The target is a DUF1569 domain-containing protein from Lishizhenia, possibly a single domain of it.

Target sequence: MKIYNDAYLTEVQERLDKLDTNTQPLWGKMNAPQMLAHLNATYTNSFSKDEKKNGFLMNFMLKKFVKPLVVGDKPYKKNIRTSPAFYIADEREFTKEKTELLANIEKVIQEGEASFEGKKSPNFGTLTAAEWNTLFDKHLQHHFAQFGI

Starting nanobody, numbered sequentially like the target: QVQLVESGGGLVQAGDSLRLACAASGITFSKISIGWFRQAPGKEREYIARILRLGLYTYYADSVKGRYTISRDNAKNTAYLQMNSLKPEDTANYYCAARDPSSKGSGEEGYYYWGQGTQVTVSS

Predicted structure:
């Protein structure tokens, strides 16, 4: 879905209203608050000015093999485990994480599509606004499907 | 029908403060984003401030940044524009506007609902 508009925020808010702290996932080990925190980490990392310092070979591997999976049109496979780098296992508060997720989406809308065109990502160099859109929406849709919402 | 009604305009002196209110009816206020615009005589309408539906993110035009503060009270279905350190150049008709929560338009195209405006006049 296109993320840089009010209709996207409205849909996400309506779907999150179907979720509560006790909603069980259809797959994976995260509970609902941990899943929301995981989504929030993706937004927080994208807003950071700090780039990950990787060596030349790691950057090449991330751009060649990982970027297409993250920003490509293919959905993530069901039952895929979250990588150790993004795994959230600690205690999280549902209301706090839900509020933060909606606020992060509002921030993306406020900054606007043009501000994301050519914006540097932590692991993949600069991305187009369309690639940022796919990164955020595909990740969100995957975990919403994981929780049946 | 959706209605937006501005209030709080008037005549003030340079350096004064003024608070505008925008009361909304006919729509779920917590689902809409509110913007403030102004139009001085003989000039194009200027987008000056925006507050999104949760109130956590705001936008200000450079011309008013640091002097104006937008806020909202969802329990009262009202948004506010606090205007401090007013200058004669701030003299304008001030409009509140609301974004349609189903809109796929970006920028000013998403502001579908408009108030009638309230006049602010700042004298020296």
């Amino acid at each position: 879905m296109k993320i840089y508009n009010d209709a996207y925020l409205t849909e996400v808010q309506e779907r999150l209203d179907k979720l509560d702290t006790n909603t069980q996932p259809l797959w994976g080990k995260m509970n609902a608050p941990q899943m929301l925190a995981h989504l929030n980490a993706t937004y927080t990392n994208s807003f950071s000015k700090d780039e990950k310092k990787n060596g030349f070979l790691m950057n090449f591997m991330l751009k060649k093999f990982v970027k297409p999976l993250v920003v490509g049109d293919k959905p993530y496979k069901k039952n895929i485990r979250t990588s150790p780098a993004f795994y959230i296992a600690d205690e999280r508060e549902f209301t706090k994480e839900k509020t933060e997720l909606l606020a992060n989406i509002e921030k993306v809308i406020q900054e606007g599509e043009a501000s994301f065109e050519g914006k540097k990502s932590p692991n993949f160099g600069t991305l187009t606004a369309a690639e940022w859109n796919t990164l955020f929406d595909k990740h969100l849709q995957h975990h919403f499907a994981q929780f049946g919402i | 029908q959706v209605q937006l009604v501005e209030s709080g305009g008037g005549l003030v002196q340079a350096g004064d403060s003024l608070r505008l209110a925008c009361a909304a009816s006919g729509i779920t206020f917590s689902k809409i984003s509110i913007g403030w615009f102004r139009q001085a005589p003989g000039k194009e309408r200027e987008y000056i401030a925006r507050i999104l539906r949760l109130g956590l993110y705001t936008y200000y035009a450079d011309s008013v940044k640091g002097r104006y503060t937008i806020s909202r009270d969802n329990a009262k279905n009202t948004a506010y524009l606090q205007m401090n350190s007013l200058k004669p150049e701030d003299t304008a008709n001030y409009y509140c506007a609301a974004r349609d929560p189903s809109s796929k338009g970006s920028g000013e195209e998403g502001y579908y609902y408009w108030g009638q405006g309230t006049q602010v006049t700042v004298s020296s």

Every structure and effect here is a prediction, and none rests on a binding measurement.

Making R53T, T58Y and Y59H in the nanobody yields a binder predicted to grip the target far less firmly than the starting design. In CDR2, R53 had lain against the target's L9 and hydrogen-bonded to D6, T10 and E106, while T58's backbone bonded to Q110, which Y59 only grazed. The variant cannot be placed reliably, so no single substitution can be blamed, and the starting design remains the current lead.

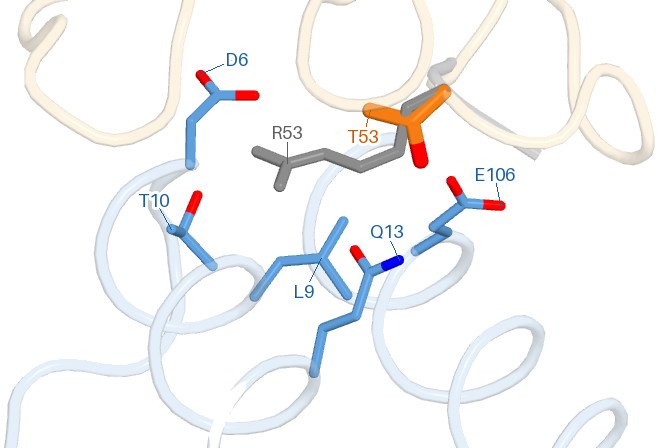
R53T overlaid on the earlier pose near target D6, L9 and T10, with the old side chain gray, the new one orange and target residues blue. Each close-up shows one of several predicted models, with close polar atoms joined by dashes; a bond that most other predictions lack is treated as absent in the text.

For the K31R and L52T variant, binding probably improves. In CDR1, lysine 31 hardly reached the target's E14, whereas arginine forms salt bridges with E14 and D17. In CDR2, threonine trades leucine's packing against the target's E106 and Q110 for a hydrogen bond to E106. Both plausibly suit this acidic surface, and both are carried forward.

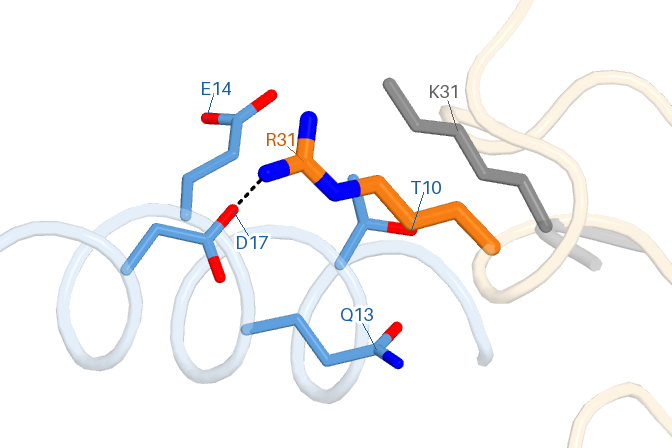
K31R beside target Q13, E14 and D17.

As a result of P101T, much of the predicted affinity is lost. This CDR3 proline had a backbone hydrogen bond to the target's T10, and the variant finds no convincing placement. Proline restricts the backbone, so it may hold the loop in a shape that fits. P101 stays.

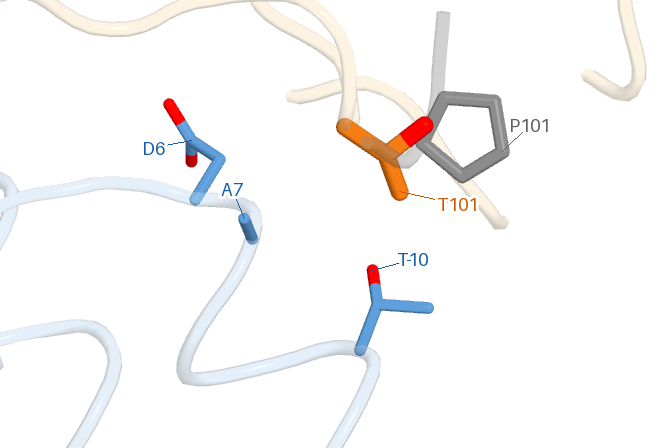
P101T near target D6, A7 and T10.

Carrying T52I and Y57F, the binder is expected to bind worse than the current lead. Each substitution removes a hydroxyl from CDR2. Isoleucine touches the target's A103, E106 and Q110 but cannot keep threonine's hydrogen bond to E106. Phenylalanine rests on A103 and K107, leaving tyrosine's contacts with E106 and Q110 behind. This polar patch may reward polar groups, and the pair is dropped.

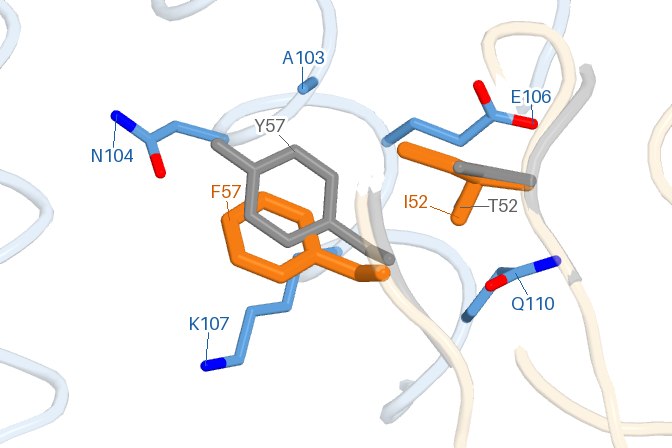
Y57F and T52I by target A103, E106, K107 and Q110, with the old binder overlaid on the new pose.

Given S33T and L56F, the model would expect improved binding. Serine 33 in CDR1 had no lasting contact, but threonine hydrogen-bonds to the target's D6 through both backbone and side chain. Leucine 56 touched only the target's A103, while the broader phenylalanine covers T99, L102, A103 and E106 and makes a backbone bond to E106. The pose shifts and binder R31 loses its bridge to D17, yet this becomes the current lead.

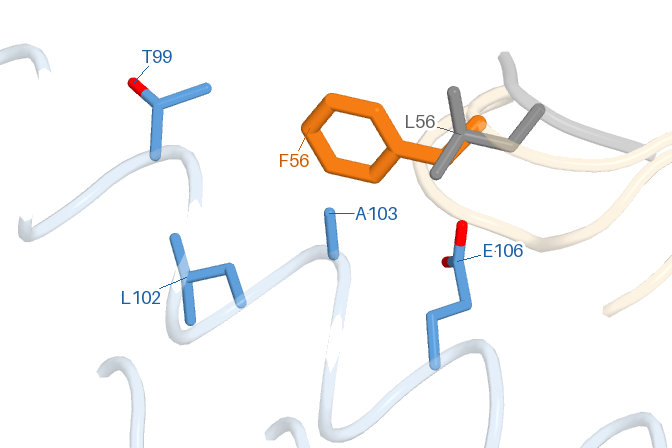
L56F against target T99, L102, A103 and E106.

Y57T with S106Y yields a binder predicted to grip about as firmly as the current lead. Threonine 57 gives up tyrosine's contacts with the target's A103 and K107 but hydrogen-bonds to E106 and Q110. In CDR3, tyrosine replaces a marginal serine, bonding to the target's D6 and lying against E106, I109 and Q110. Some hydrogen bonds vanish elsewhere, so gains and losses may cancel. Neither substitution is kept.

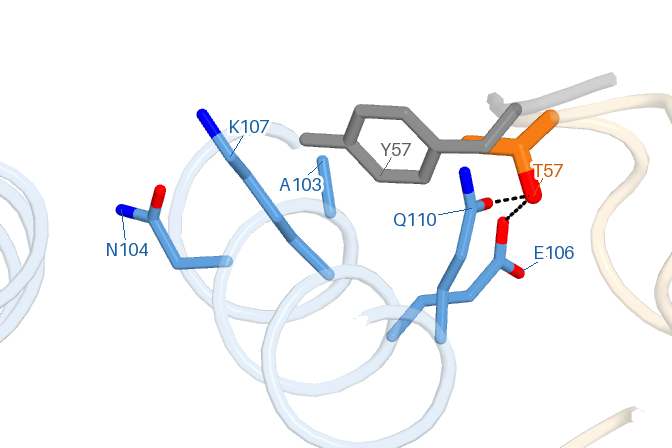
Y57T near target A103, E106, K107 and Q110.

For the R53I and Y57M variant, binding probably deteriorates sharply. R53's hydrogen bonds had included the target's T10 and Q13, and Y57 had bonded to A103's backbone while spanning E106, K107 and Q110. Neither nonpolar replacement can supply those side-chain bonds, though with no dependable pose this explanation is tentative. The current lead stands.

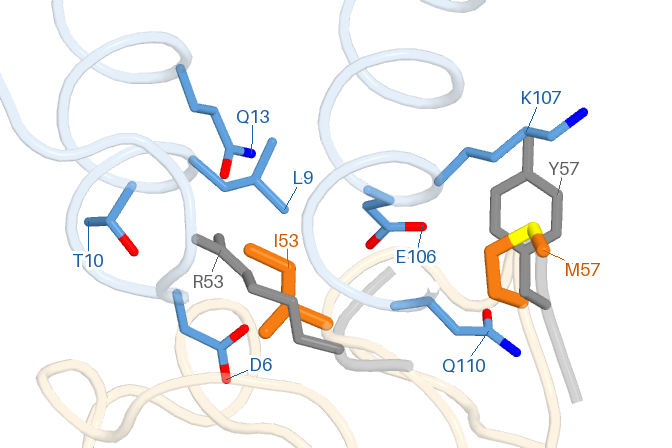
R53I and Y57M among target D6, L9, T10, E106 and Q110.

As a result of R53P and P101D, predicted affinity falls. Proline 53 keeps contact with the target's L9 but none of arginine's hydrogen bonds. Aspartate 101 merely brushes the target's A7, where proline had backbone bonds to D6 and A7, and it puts a negative charge near acidic D6. Either change could be responsible, and the design is set aside.

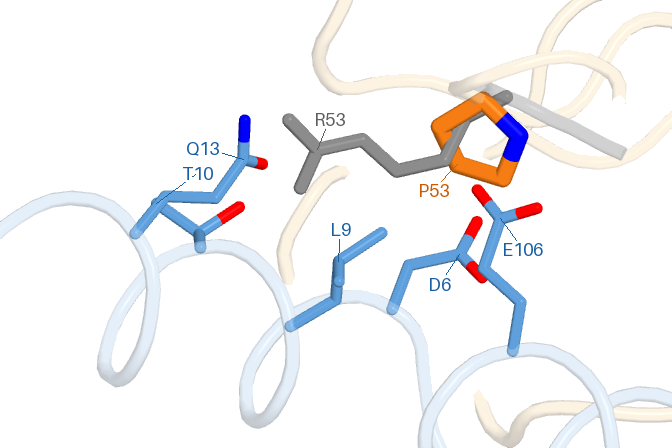
R53P beside target D6, L9, T10, Q13 and E106.

Carrying T33L, T52D and F56I, the binder is predicted to bind far worse than the current lead, and it has no trustworthy pose. Leucine lacks the hydroxyl that T33 offered the target's D6, aspartate brings like charge to T52's partner E106, and isoleucine lacks the ring that covered T99 through E106. Any of these could hurt, and none is kept.

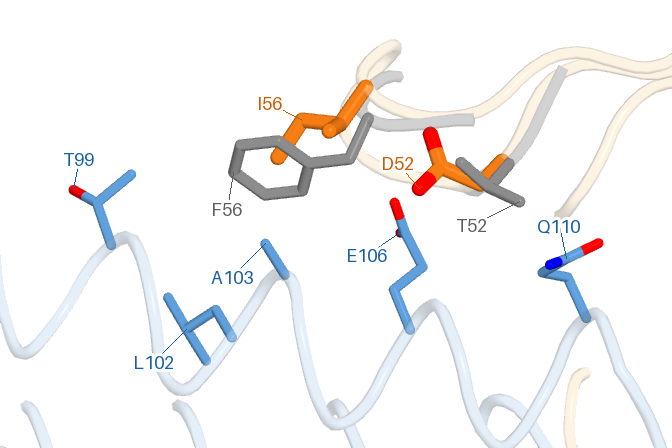
F56I and T52D overlaid on the earlier pose near target T99, L102, A103, E106 and Q110.

Given K104S, the model would expect stronger binding. This CDR3 lysine sat close to the target's K2, another positive charge. Serine makes only glancing contact with K2, Y4, N5 and E113, so the benefit likely comes from relieving repulsion. This design takes over as the current lead.

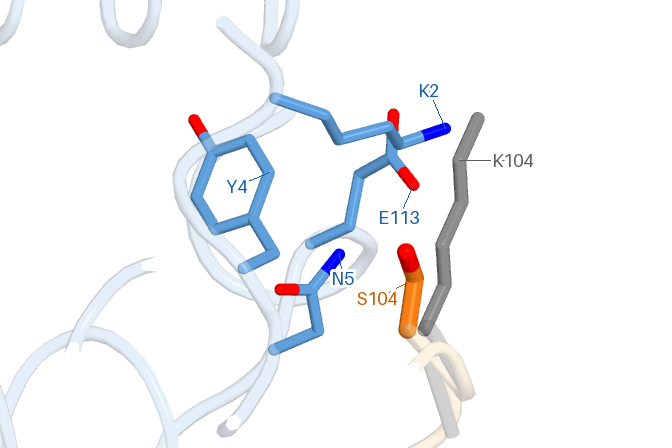
K104S near target K2, Y4, N5 and E113.

R53P with S104Y yields a binder predicted to grip more firmly still. Proline 53 again sheds arginine's hydrogen bonds but stays against the target's D6 and L9. Tyrosine 104 lies along the target's K2, Y4 and N5 and bonds to N5, as does the backbone of binder S102. Both substitutions are kept. Since R53P can be part of an improvement, P101D looks the likelier cause of the earlier setback.

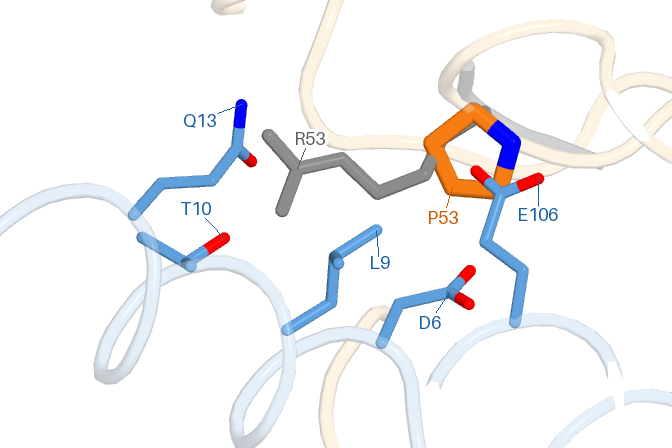
R53P with target D6, L9, T10, Q13 and E106.

For the P101A and Y104F variant, binding probably deteriorates greatly. Alanine keeps the backbone bonds to the target's D6 and A7 but loses proline's packing against A7. Phenylalanine keeps tyrosine's packing but cannot bond to N5. Binder S102 and R50 also lose bonds to N5 and Q110, respectively. These modest changes hardly explain so large a drop, though a looser loop might. The current lead is unchanged.

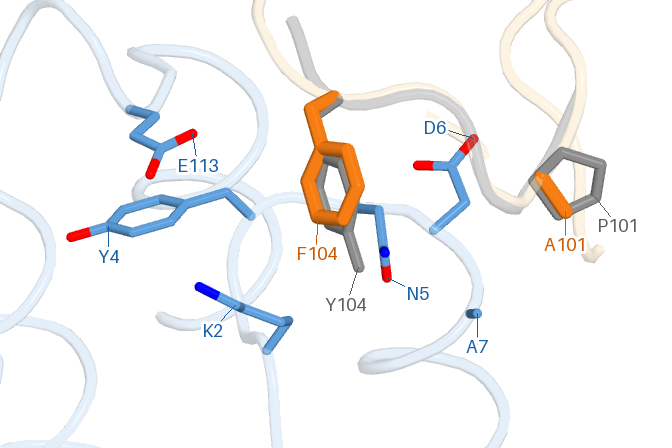
Y104F and P101A near target K2, Y4, N5, D6 and A7.

As a result of P101Y alone, predicted affinity drops steeply. Tyrosine retains the backbone bond to the target's A7 but loses the one to D6, along with proline's snug contact with A7. Nearby, binder S102 lets go of N5 and Y104 slips off Y4. This supports the idea that proline organizes CDR3, and it stays.

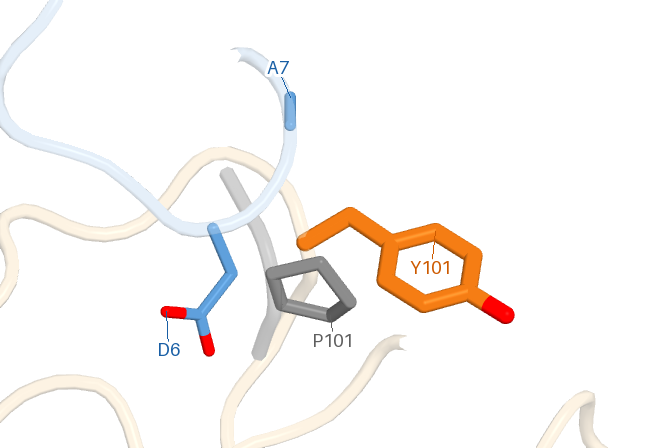
P101Y beside target D6 and A7.

Carrying I32Y, Y104S and G110A, the binder is expected to bind better than the current lead. Tyrosine 32 in CDR1 only skims the target's D6, as isoleucine did, and CDR3 position 110 still makes no consistent contact. Serine 104 keeps just the contact with the target's Y4. Elsewhere, binder R99 gains a salt bridge to D6 and T58 a backbone bond to Q110, while Y57 loses its bond to A103. The substituted residues' own contacts do not explain the gain, which may be indirect. All three are carried forward.

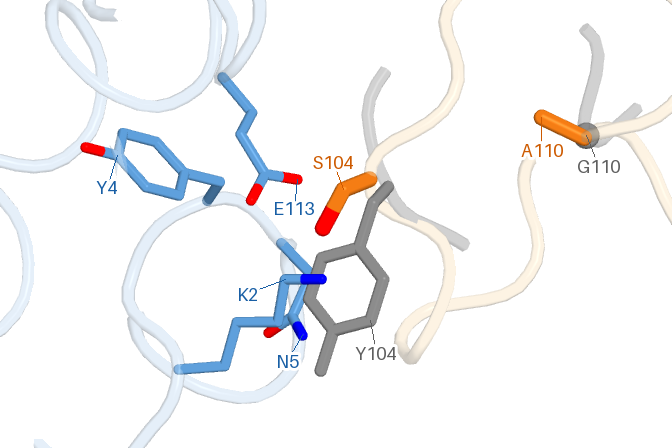
Y104S and G110A, with target K2, Y4, N5 and E113.

Given F56V and S104N, the model would expect diminished binding. The smaller valine keeps phenylalanine's contacts with the target's A103 and E106 but no longer reaches T99. Asparagine stays against the target's Y4 and adds hydrogen bonds to N5 and E113. The lost coverage may outweigh those bonds, and the pair is dropped.

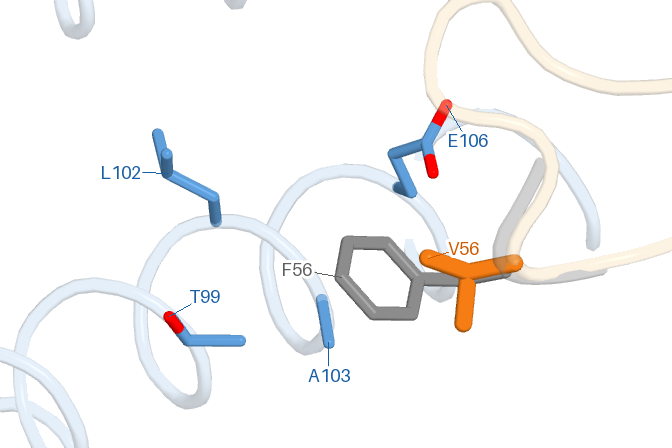
F56V by target T99, L102, A103 and E106.

The best design therefore carries K31R, I32Y, S33T, L52T, R53P, L56F, K104S and G110A. It has a confidently modelled interface and is predicted to bind far better than the start.

Final sequence: QVQLVESGGGLVQAGDSLRLACAASGITFSRYTIGWFRQAPGKEREYIARITPLGFYTYYADSVKGRYTISRDNAKNTAYLQMNSLKPEDTANYYCAARDPSSSGSGEEAYYYWGQGTQVTVSS

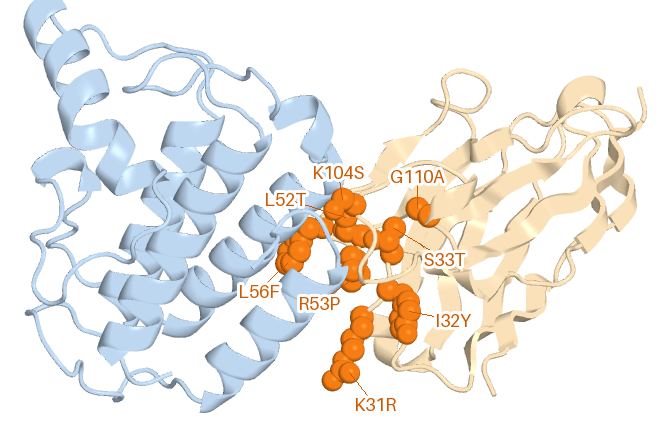
The final complex, with the target pale blue, the binder pale orange and side chains that differ from the start as orange spheres.

Against this largely helical site, the predictions favor polar partners for the target's acidic residues: binder R31 for E14, T33 and R99 for D6, and T52 for E106. Binder R50 and T58 hydrogen-bond to Q110. Beside these, they favor broad nonpolar coverage, with binder P53 and L54 against L9 and the aromatic F56 and Y57 along the stretch from T99 to Q110. Most of these residues arrived in groups or were never varied, so their individual worth is uncertain.

The clearest predicted preferences lie in CDR3. Keep proline at binder position 101, against the target's D6 and A7, and use an uncharged residue such as serine at 104, avoiding a positive charge near the target's K2. More tentatively, avoid shrinking the binder's F56 or replacing T52 with an acidic or purely nonpolar side chain.